User: The target is the bacterial crossover junction endodeoxyribonuclease RuvC: MEEERIILGIDPGTNIMGYGIISILNKKMKMVQMGVIHLEKLDGHALKLKRIFERTVQLVDEYNPDEVSLEAPFFGKNVQSMLKLGRAQGVAMAAALYRDVPIFEYTPKKIKKSITGNGNASKVQVASMLQSLFDIKSMPKHLDATDGLAAAACHYFQRNDSSSGKSYSSWSSFLKDNPDKLA

The starting nanobody, numbered sequentially along its chain, is: QVQLVESGGGVVQAGGSLRLSCAASGSLDDFARAAWYRQAPGNVRRLVAAIFVATNVTNYEDSVRGRFTISRDNAENTVSLQMNSLKPEDTAIYYCNVRDKGGWGSPRPESWGQGTQVTVSS

The predicted pose of the binder on its target:
């Protein structure tokens, strides 16, 4: 069976969650949708996590993707922010796994490098490259939408280029490949 | 269980047109996307065209781009494939396919029609 693949890309955040859906046919990508989920008006981190879970499940159900690509949090100096981002990513991951969709994670640096060739590219530079790659006629008001699209495109490039792009559809799969993490 | 019934196949001379139709037993809004596949004798089944229900974004195999148009009609619960400028290599069994929206236990349920023969003579 050739050859359609649908990838949902997600950039979980605590104020705005970006997402993008791409369709791949014969090694050509087409954007199906991109958008944002606003979280900033929700009162408290718990309601934000609930919304992330609900909306991720809705996206997975709406588009029934073959794979989900998630942007992993980057280490910074603000521990509280990193913990909140880790929870947001974990909830998005759990939502996709709740529907048994394989998950792939990519660092922001890897996503930027796959799109622009420069792991330190600005958000505007990444968005500009995506506009060209997908022939986007009108850019969104919130460039956070392009973060989700970038995660999806990154996964496509890594799948086609790399023998080292392991996927883990379950925690037990991960531990079988990484037994040193049990210590 | 979604039932899909194709119609509109037949024999046509090269350069001609056919319109395939796929009637679904349920609402088209229950699908993530609808598609047409084809299978020539001795070959694997290949995607020809797809339409995403939420956005109406379409995608086409390169060999049919500009000649074939996929569309949907929510009032009739049908997905159609308008095939123009037909060539002998378009000869195949054409299958309607839908990918359901998720949330029913199975992660990616798809349904297929029985297929309709299209034969393009020289």
């Amino acid at each position: 069976m050739e050859e359609e693949r649908i990838i949902l890309g997600i950039d979980p955040g605590t104020n705005i969650m970006g997402y993008g859906i791409i369709s791949i046919l014969n090694k050509k990508m087409k954007m199906v949708q991109m958008g944002v989920i606003h979280l900033e008006k929700l009162d408290g981190h718990a309601l934000k996590l609930k919304r992330i879970f609900e909306r991720t499940v809705q996206l997975v159900d709406e588009y029934n993707p073959d794979e989900v690509s998630l942007e992993a949090p980057f280490f910074g100096k603000n521990v509280q922010s990193m913990l909140k981002l880790g929870r947001a990513q974990g909830v998005a991951m759990a939502a996709a796994l709740y529907r048994d969709v394989p998950i792939f994670e990519y660092t922001p640096k890897k996503i930027k490098k796959s799109i622009t060739g420069n792991g330190n590219a600005s958000k505007v530079q990444v968005a500009s490259m995506l506009q060209s790659l997908f022939d986007i006629k009108s850019m969104p008001k919130h460039l956070d939408a392009t973060d989700g699209l970038a995660a999806a495109a990154c996964h496509y490039f890594q799948r086609n280029d790399s023998s080292s792009g392991k996927s883990y559809s379950s925690w037990s799969s991960f531990l079988k490949d990484n037994p040193d993490k049990l210590a | 269980q979604v039932q899909l019934v194709e119609s509109g196949g037949g024999v046509v001379q090269a350069g001609g047109s056919l319109r395939l139709s796929c009637a679904a037993s349920g609402s088209l809004d229950d699908f993530a996307r609808a598609a047409w596949y084809r299978q020539a004798p001795g070959n694997v089944r290949r995607l020809v065209a797809a339409i995403f229900v939420a956005t109406n974004v379409t995608n086409y195999e390169d060999s049919v781009r500009g000649r074939f148009t996929i569309s949907r009609d929510n009032a009739e619960n049908t997905v159609s494939l308008q095939m123009n400028s037909l060539k002998p290599e378009d000869t195949a069994i054409y299958y309607c396919n839908v990918r359901d929206k998720g949330g029913w236990g199975s992660p990616r349920p798809e349904s297929w029609g029985q297929g309709t023969q299209v034969t393009v003579s020289s």

Reply: Every structure and binding outcome here is predicted from a modelled interface, not measured.

User: Would ordering G103F give me a better binder than I have now?

Reply: No, a worse one is predicted. In the binder's CDR3, G103 hydrogen-bonds through its backbone to target D61. Phenylalanine loses that bond and only grazes target D61 and R99, suggesting that glycine's flexibility suits this spot.

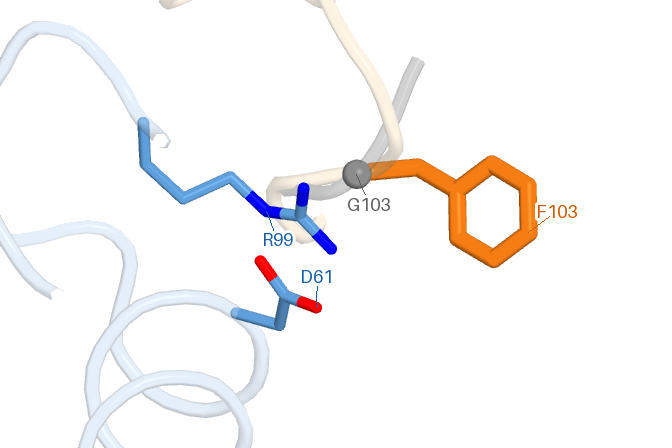
G103F is shown with the old residue gray, the new one orange, and target D61 and R99 blue. In every panel, a dashed line is a polar contact in that particular model; the text follows the consensus of the predictions, so the two can differ.

User: Does combining T55M, R99Y and R108N cost us any binding?

Reply: Yes, much of the predicted binding is lost. Binder T55 rests on target V32 and Q33, binder R108 on target N64, and binder R99 forms a salt bridge with target D66. Tyrosine cannot replace that charge, but the candidate has no reliable pose, and no single change can be blamed.

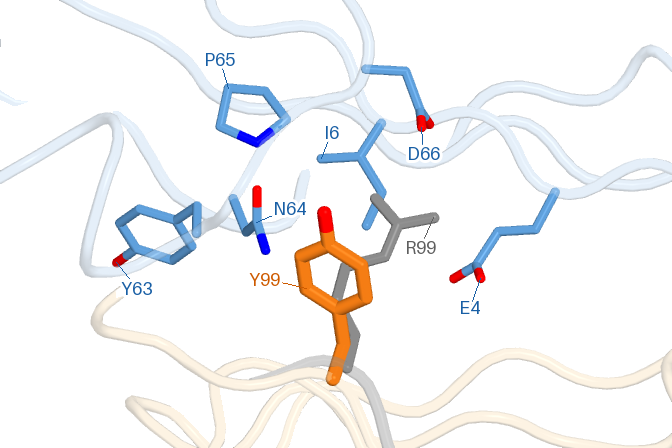
Binder R99Y is overlaid on the earlier pose near target I6, N64 and D66.

User: I only have budget for improvements. Does G102N qualify?

Reply: It qualifies; predicted binding goes up, making this the running best. The contacts don't explain why: glycine's backbone bond to target D61 gives way to a glancing touch, and binder R99 leaves target I6. Binder R108 does gain a hydrogen bond to the backbone of target D100.

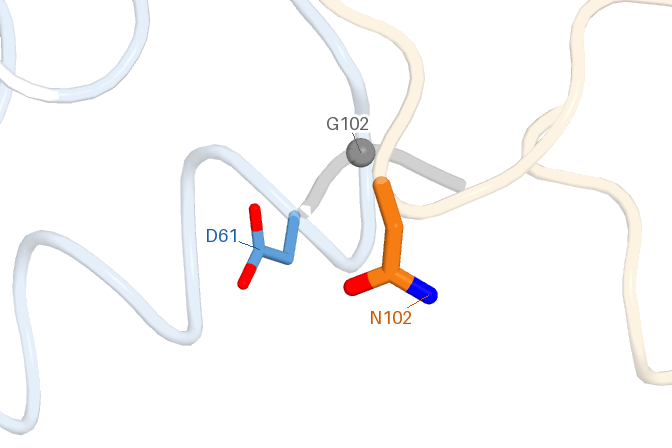
G102N is shown beside target D61.

User: How do R33W, F52I and W104V look together?

Reply: Very poor; modelled binding deteriorates sharply, with no dependable pose. In the running best, R33 pairs with target E4, F52 covers target I6, S23 and V32, and W104 leans on target R99. Losing the charge pair or the aromatic packing could each contribute.

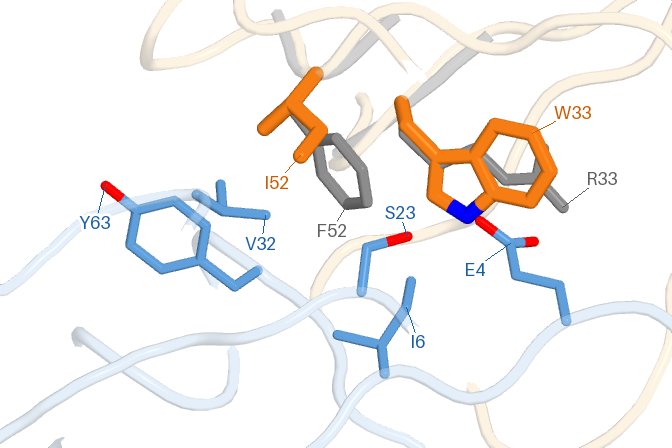
R33W and F52I are overlaid on the earlier pose near target E4, I6, S23 and V32.

User: Would T55V give me a better binder?

Reply: No, a far worse one is predicted. T55 in CDR2 hydrogen-bonds to the backbone of target V32 and lies against V32, Q33 and Y63. Valine is similar in shape but lacks the hydroxyl, which may matter here, though its own placement is uncertain.

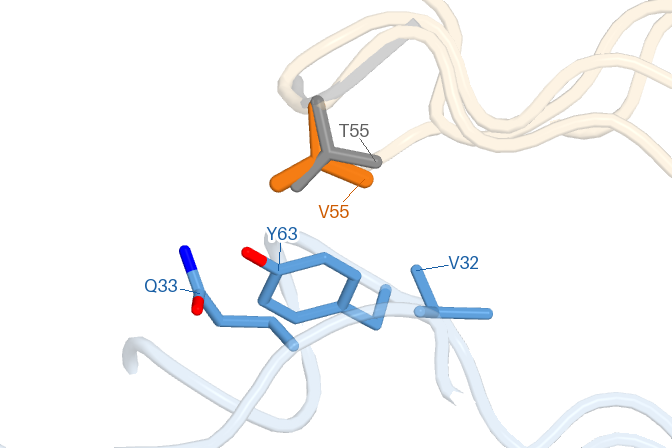
T55V is overlaid on the earlier pose beside target V32, Q33 and Y63.

User: Do D29S and W104P cost us anything?

Reply: No, they gain predicted binding and join G102N in the running best. Binder position 29 has no lasting target contact either way, and proline only brushes target R99, where tryptophan packed. However, binder R99, K101 and N102 gain packing on target I6, D61 and V60 respectively, while binder R108 loses hydrogen bonds. Proline may reshape CDR3, but neither change is tested alone.

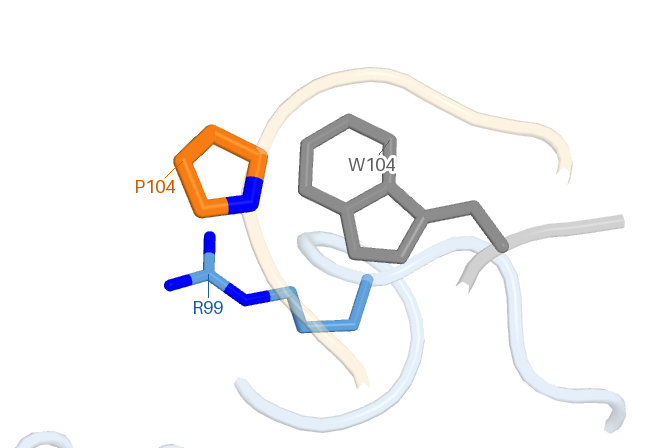
W104P is shown near target R99, with the old binder overlaid on the new pose.

User: Does F52N with V57L earn a place in my budget?

Reply: It doesn't; computed binding drops steeply, leaving no trustworthy pose. Binder F52 and V57 both sit against target V32, with F52 also covering target I6. Asparagine probably suits that hydrophobic patch poorly, and leucine may crowd it.

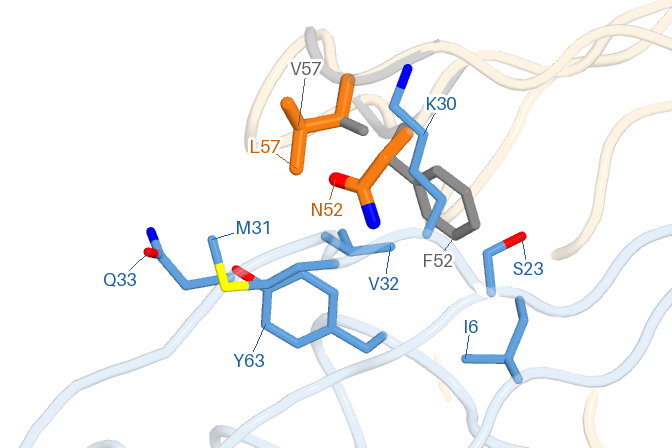
F52N and V57L are overlaid on the earlier pose near target I6, S23, K30 and V32.

User: How does V57T look?

Reply: Poor; predicted binding deteriorates. Threonine keeps valine's packing against target K30 and V32 and adds a hydrogen bond to the V32 backbone. Those contacts don't account for the decline, so an extra bond is no guarantee of improvement.

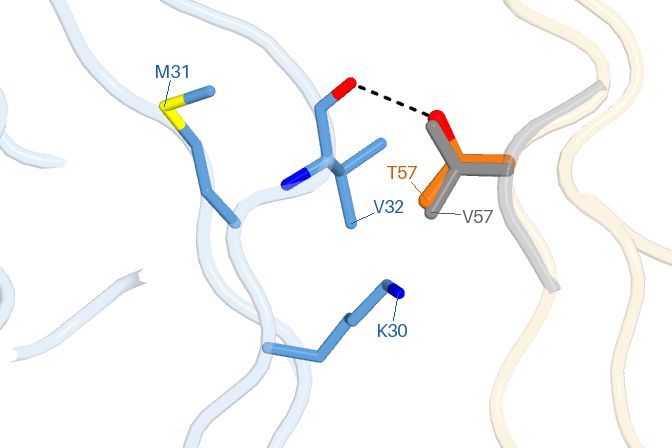
V57T is shown beside target K30, M31 and V32.

User: Would ordering T55V and V57T together give me a better binder?

Reply: No, a roughly equivalent one is predicted, so the running best stays. Binder V55 keeps target Q33 but loses Y63, while binder T57 trades packing on target K30 for the bond to the target V32 backbone. Each change has fared worse alone, which suggests these neighbours influence each other.

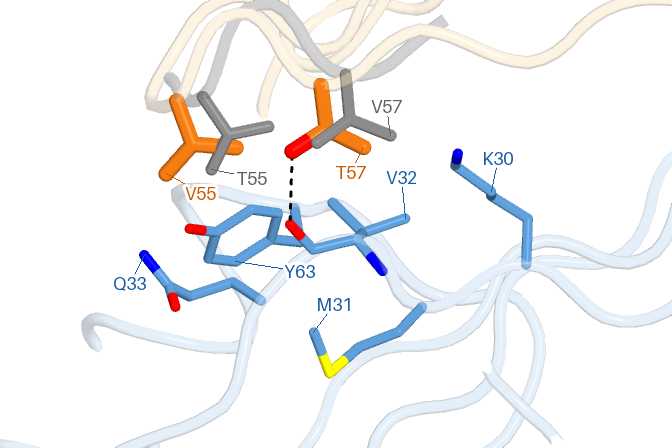
T55V and V57T are shown with target K30, V32, Q33 and Y63.

User: Does T55V alone cost us anything on the current running best?

Reply: Yes, a great deal of predicted binding is lost. Threonine lies against target Q33 and Y63, whereas valine meets E62 and Y63 in a shifted pose. Binder F52 also moves from target S23 to Y63, so position 55 may help seat CDR2.

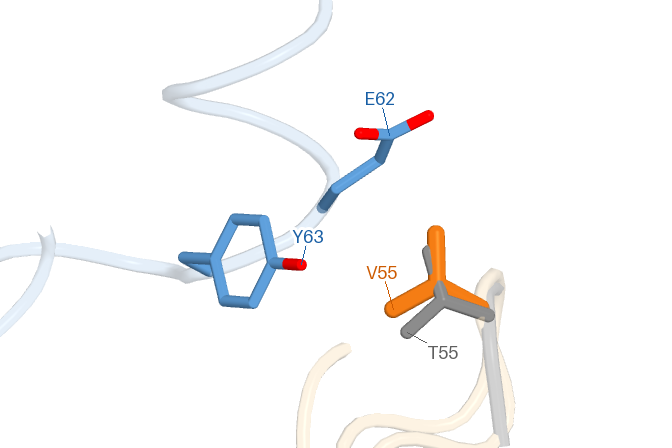
T55V is shown near target E62 and Y63, with the old binder overlaid on the new pose.

User: Does V57I qualify as an improvement?

Reply: It doesn't; expected binding falls sharply. Valine fits against target K30 and V32, but the isoleucine candidate cannot be placed reliably. Room for a larger side chain may be limited.

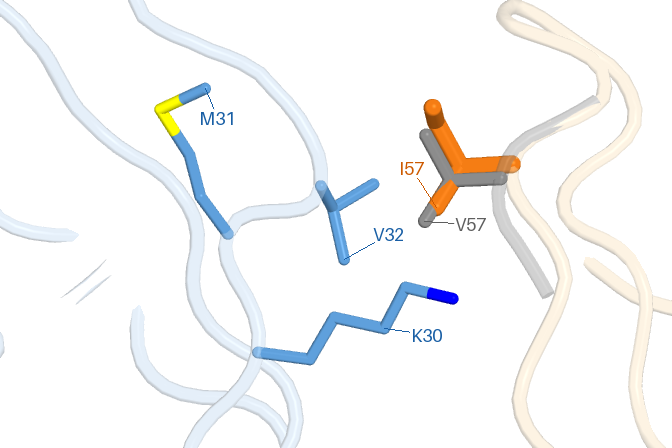
V57I is shown beside target K30, M31 and V32.

User: How do V57T, D100P and N102L look together?

Reply: Promising: predicted binding improves, and all three enter the running best. T57 again swaps target K30 for the bond to the V32 backbone, and P100 retains the backbone bond to target N64. By now binder N102 packs against target V60, D61 and N64 and bonds backbone to backbone with D61. Leucine preserves this, while dropping a hydrogen bond to target N64 and contact with target R99.

In the framework, Y37 and L47 gain hydrogen bonds to target E4 and N26, while CDR2's T58 and N59 lose theirs. Proline may stiffen the loop and removes a negative charge near an acidic surface, but the credit cannot be divided.

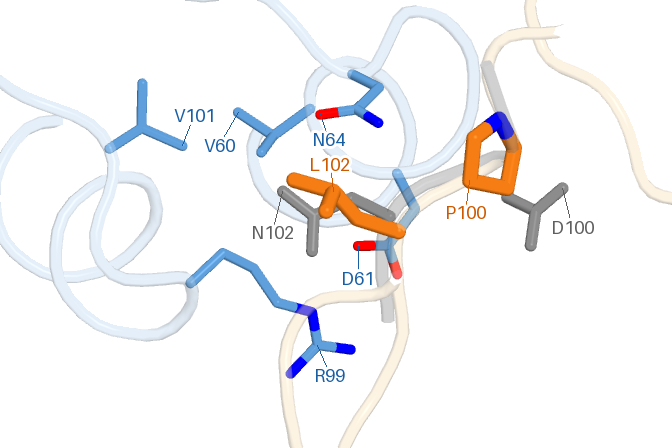
N102L and D100P are shown with target V60, D61 and N64.

User: Would R33N with K101S give me a better binder?

Reply: No, a far worse one is predicted, without a credible pose. Binder R33 forms a salt bridge with target E4, and binder K101 lies against target E62. Short neutral side chains plausibly lack the reach and charge these glutamates favor.

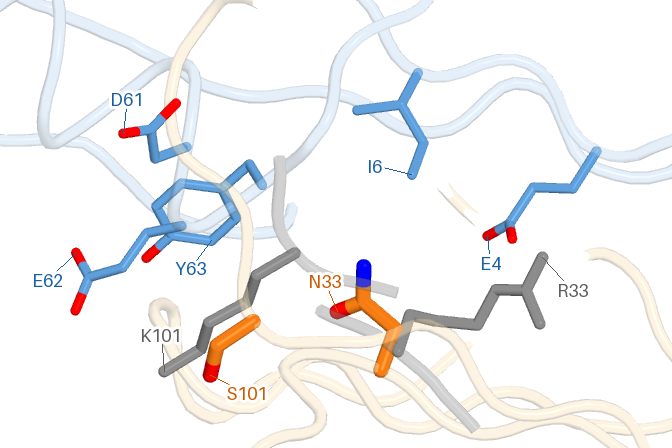
R33N and K101S are overlaid on the earlier pose near target E4 and E62.

User: Do R99Y and P104E cost us any binding?

Reply: Yes, the modelled loss is large and the pose unresolved. Binder P104 merely skims the target, but binder R99 bonds to the backbones of target E4 and N64 and pairs with D66. Both candidates containing R99Y fare badly, which points to the arginine without isolating it.

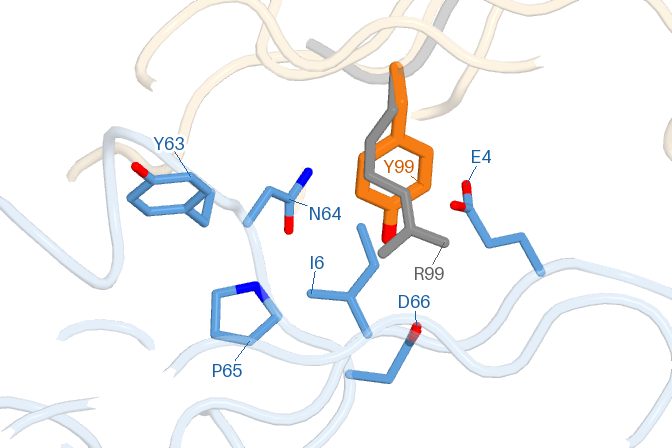
Binder R99Y is overlaid on the earlier pose near target E4, N64 and D66.

User: Does the combination of F52W, T57S and P104S merit my budget?

Reply: It doesn't; predicted binding goes far down. W52 keeps target I6 and V32 but exchanges S23 for Y63. S57 loses the backbone bond and hardly reaches target V32, while S104 loses proline's faint contact. The hydrogen bonds from binder Y37 and L47 also disappear, so the damage may be spread out.

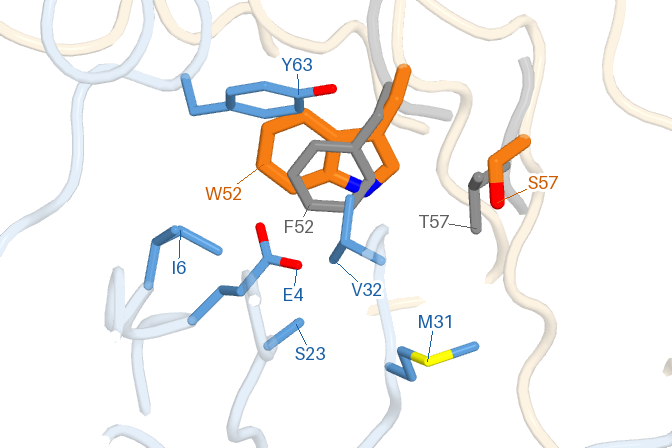
F52W and T57S are shown with target I6, S23, V32 and Y63.

User: How do T57I, L102G and P104W look?

Reply: Very poor; computed binding deteriorates greatly. I57 packs against target K30 and V32 without threonine's hydrogen bond. G102 keeps the backbone bond to target D61 but sheds leucine's packing, and W104 finds no steady partner. Binder Y37 and L47 lose contacts too. Isoleucine is a suspect, given its earlier result alone.

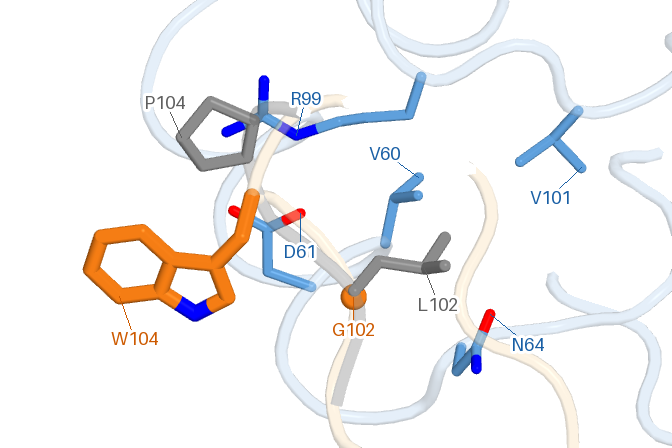
L102G and P104W are shown with target V60, D61, N64 and R99.

User: Would ordering P100R give me a better binder?

Reply: No, a worse one is predicted. The backbone bond to target N64 survives, and binder V44 and T58 gain contacts with target M1 and K30. But binder Y37 and L47 lose their bonds to target E4 and N26, suggesting that proline's rigidity helps position the wider interface.

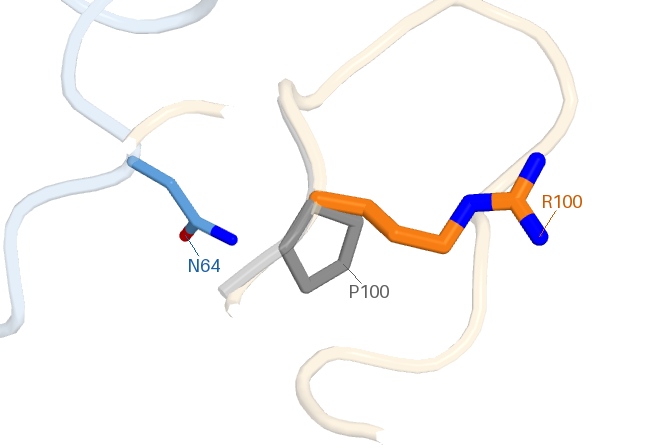
P100R is shown beside target N64.

User: Which design is best overall, and what does this target want?

Reply: The best carries D29S, V57T, D100P, G102L and W104P. It is predicted to bind far better than the start, with a confidently modelled interface: QVQLVESGGGVVQAGGSLRLSCAASGSLSDFARAAWYRQAPGNVRRLVAAIFVATNTTNYEDSVRGRFTISRDNAENTVSLQMNSLKPEDTAIYYCNVRPKLGPGSPRPESWGQGTQVTVSS

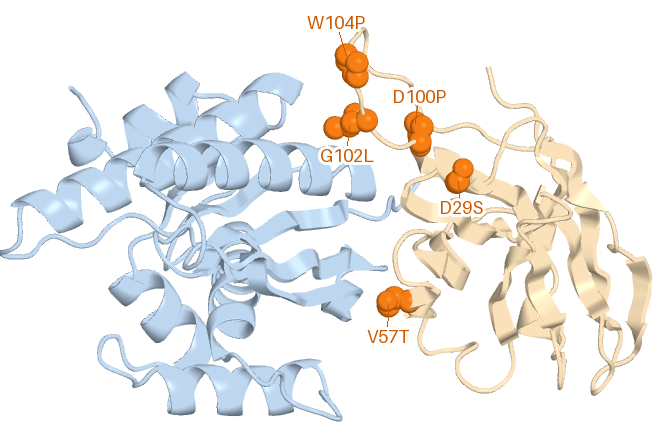
The final complex shows the target in pale blue, the binder in pale orange and the changed side chains as orange spheres.

The predictions favor long, positive side chains facing the target's acidic residues: binder R33 at E4, binder R99 at D66 and binder K101 near E62. They also favor phenylalanine at binder position 52, over target I6 and V32. The evidence for all four comes from combined changes. The framework adds salt bridges from R46 to target E2 and from D62 to target K28 and K30.

In CDR2, the predictions favor threonine at 55 and a small branched residue at 57, valine or threonine depending on the accompanying changes. In CDR3, they favor backbone bonds to target D61 and N64, with proline at 100, glycine at 103 and, less certainly, leucine at 102 and proline at 104. They argue against removing the interface arginines, replacing F52, enlarging position 57, adding bulk at 103 or making T55V on its own.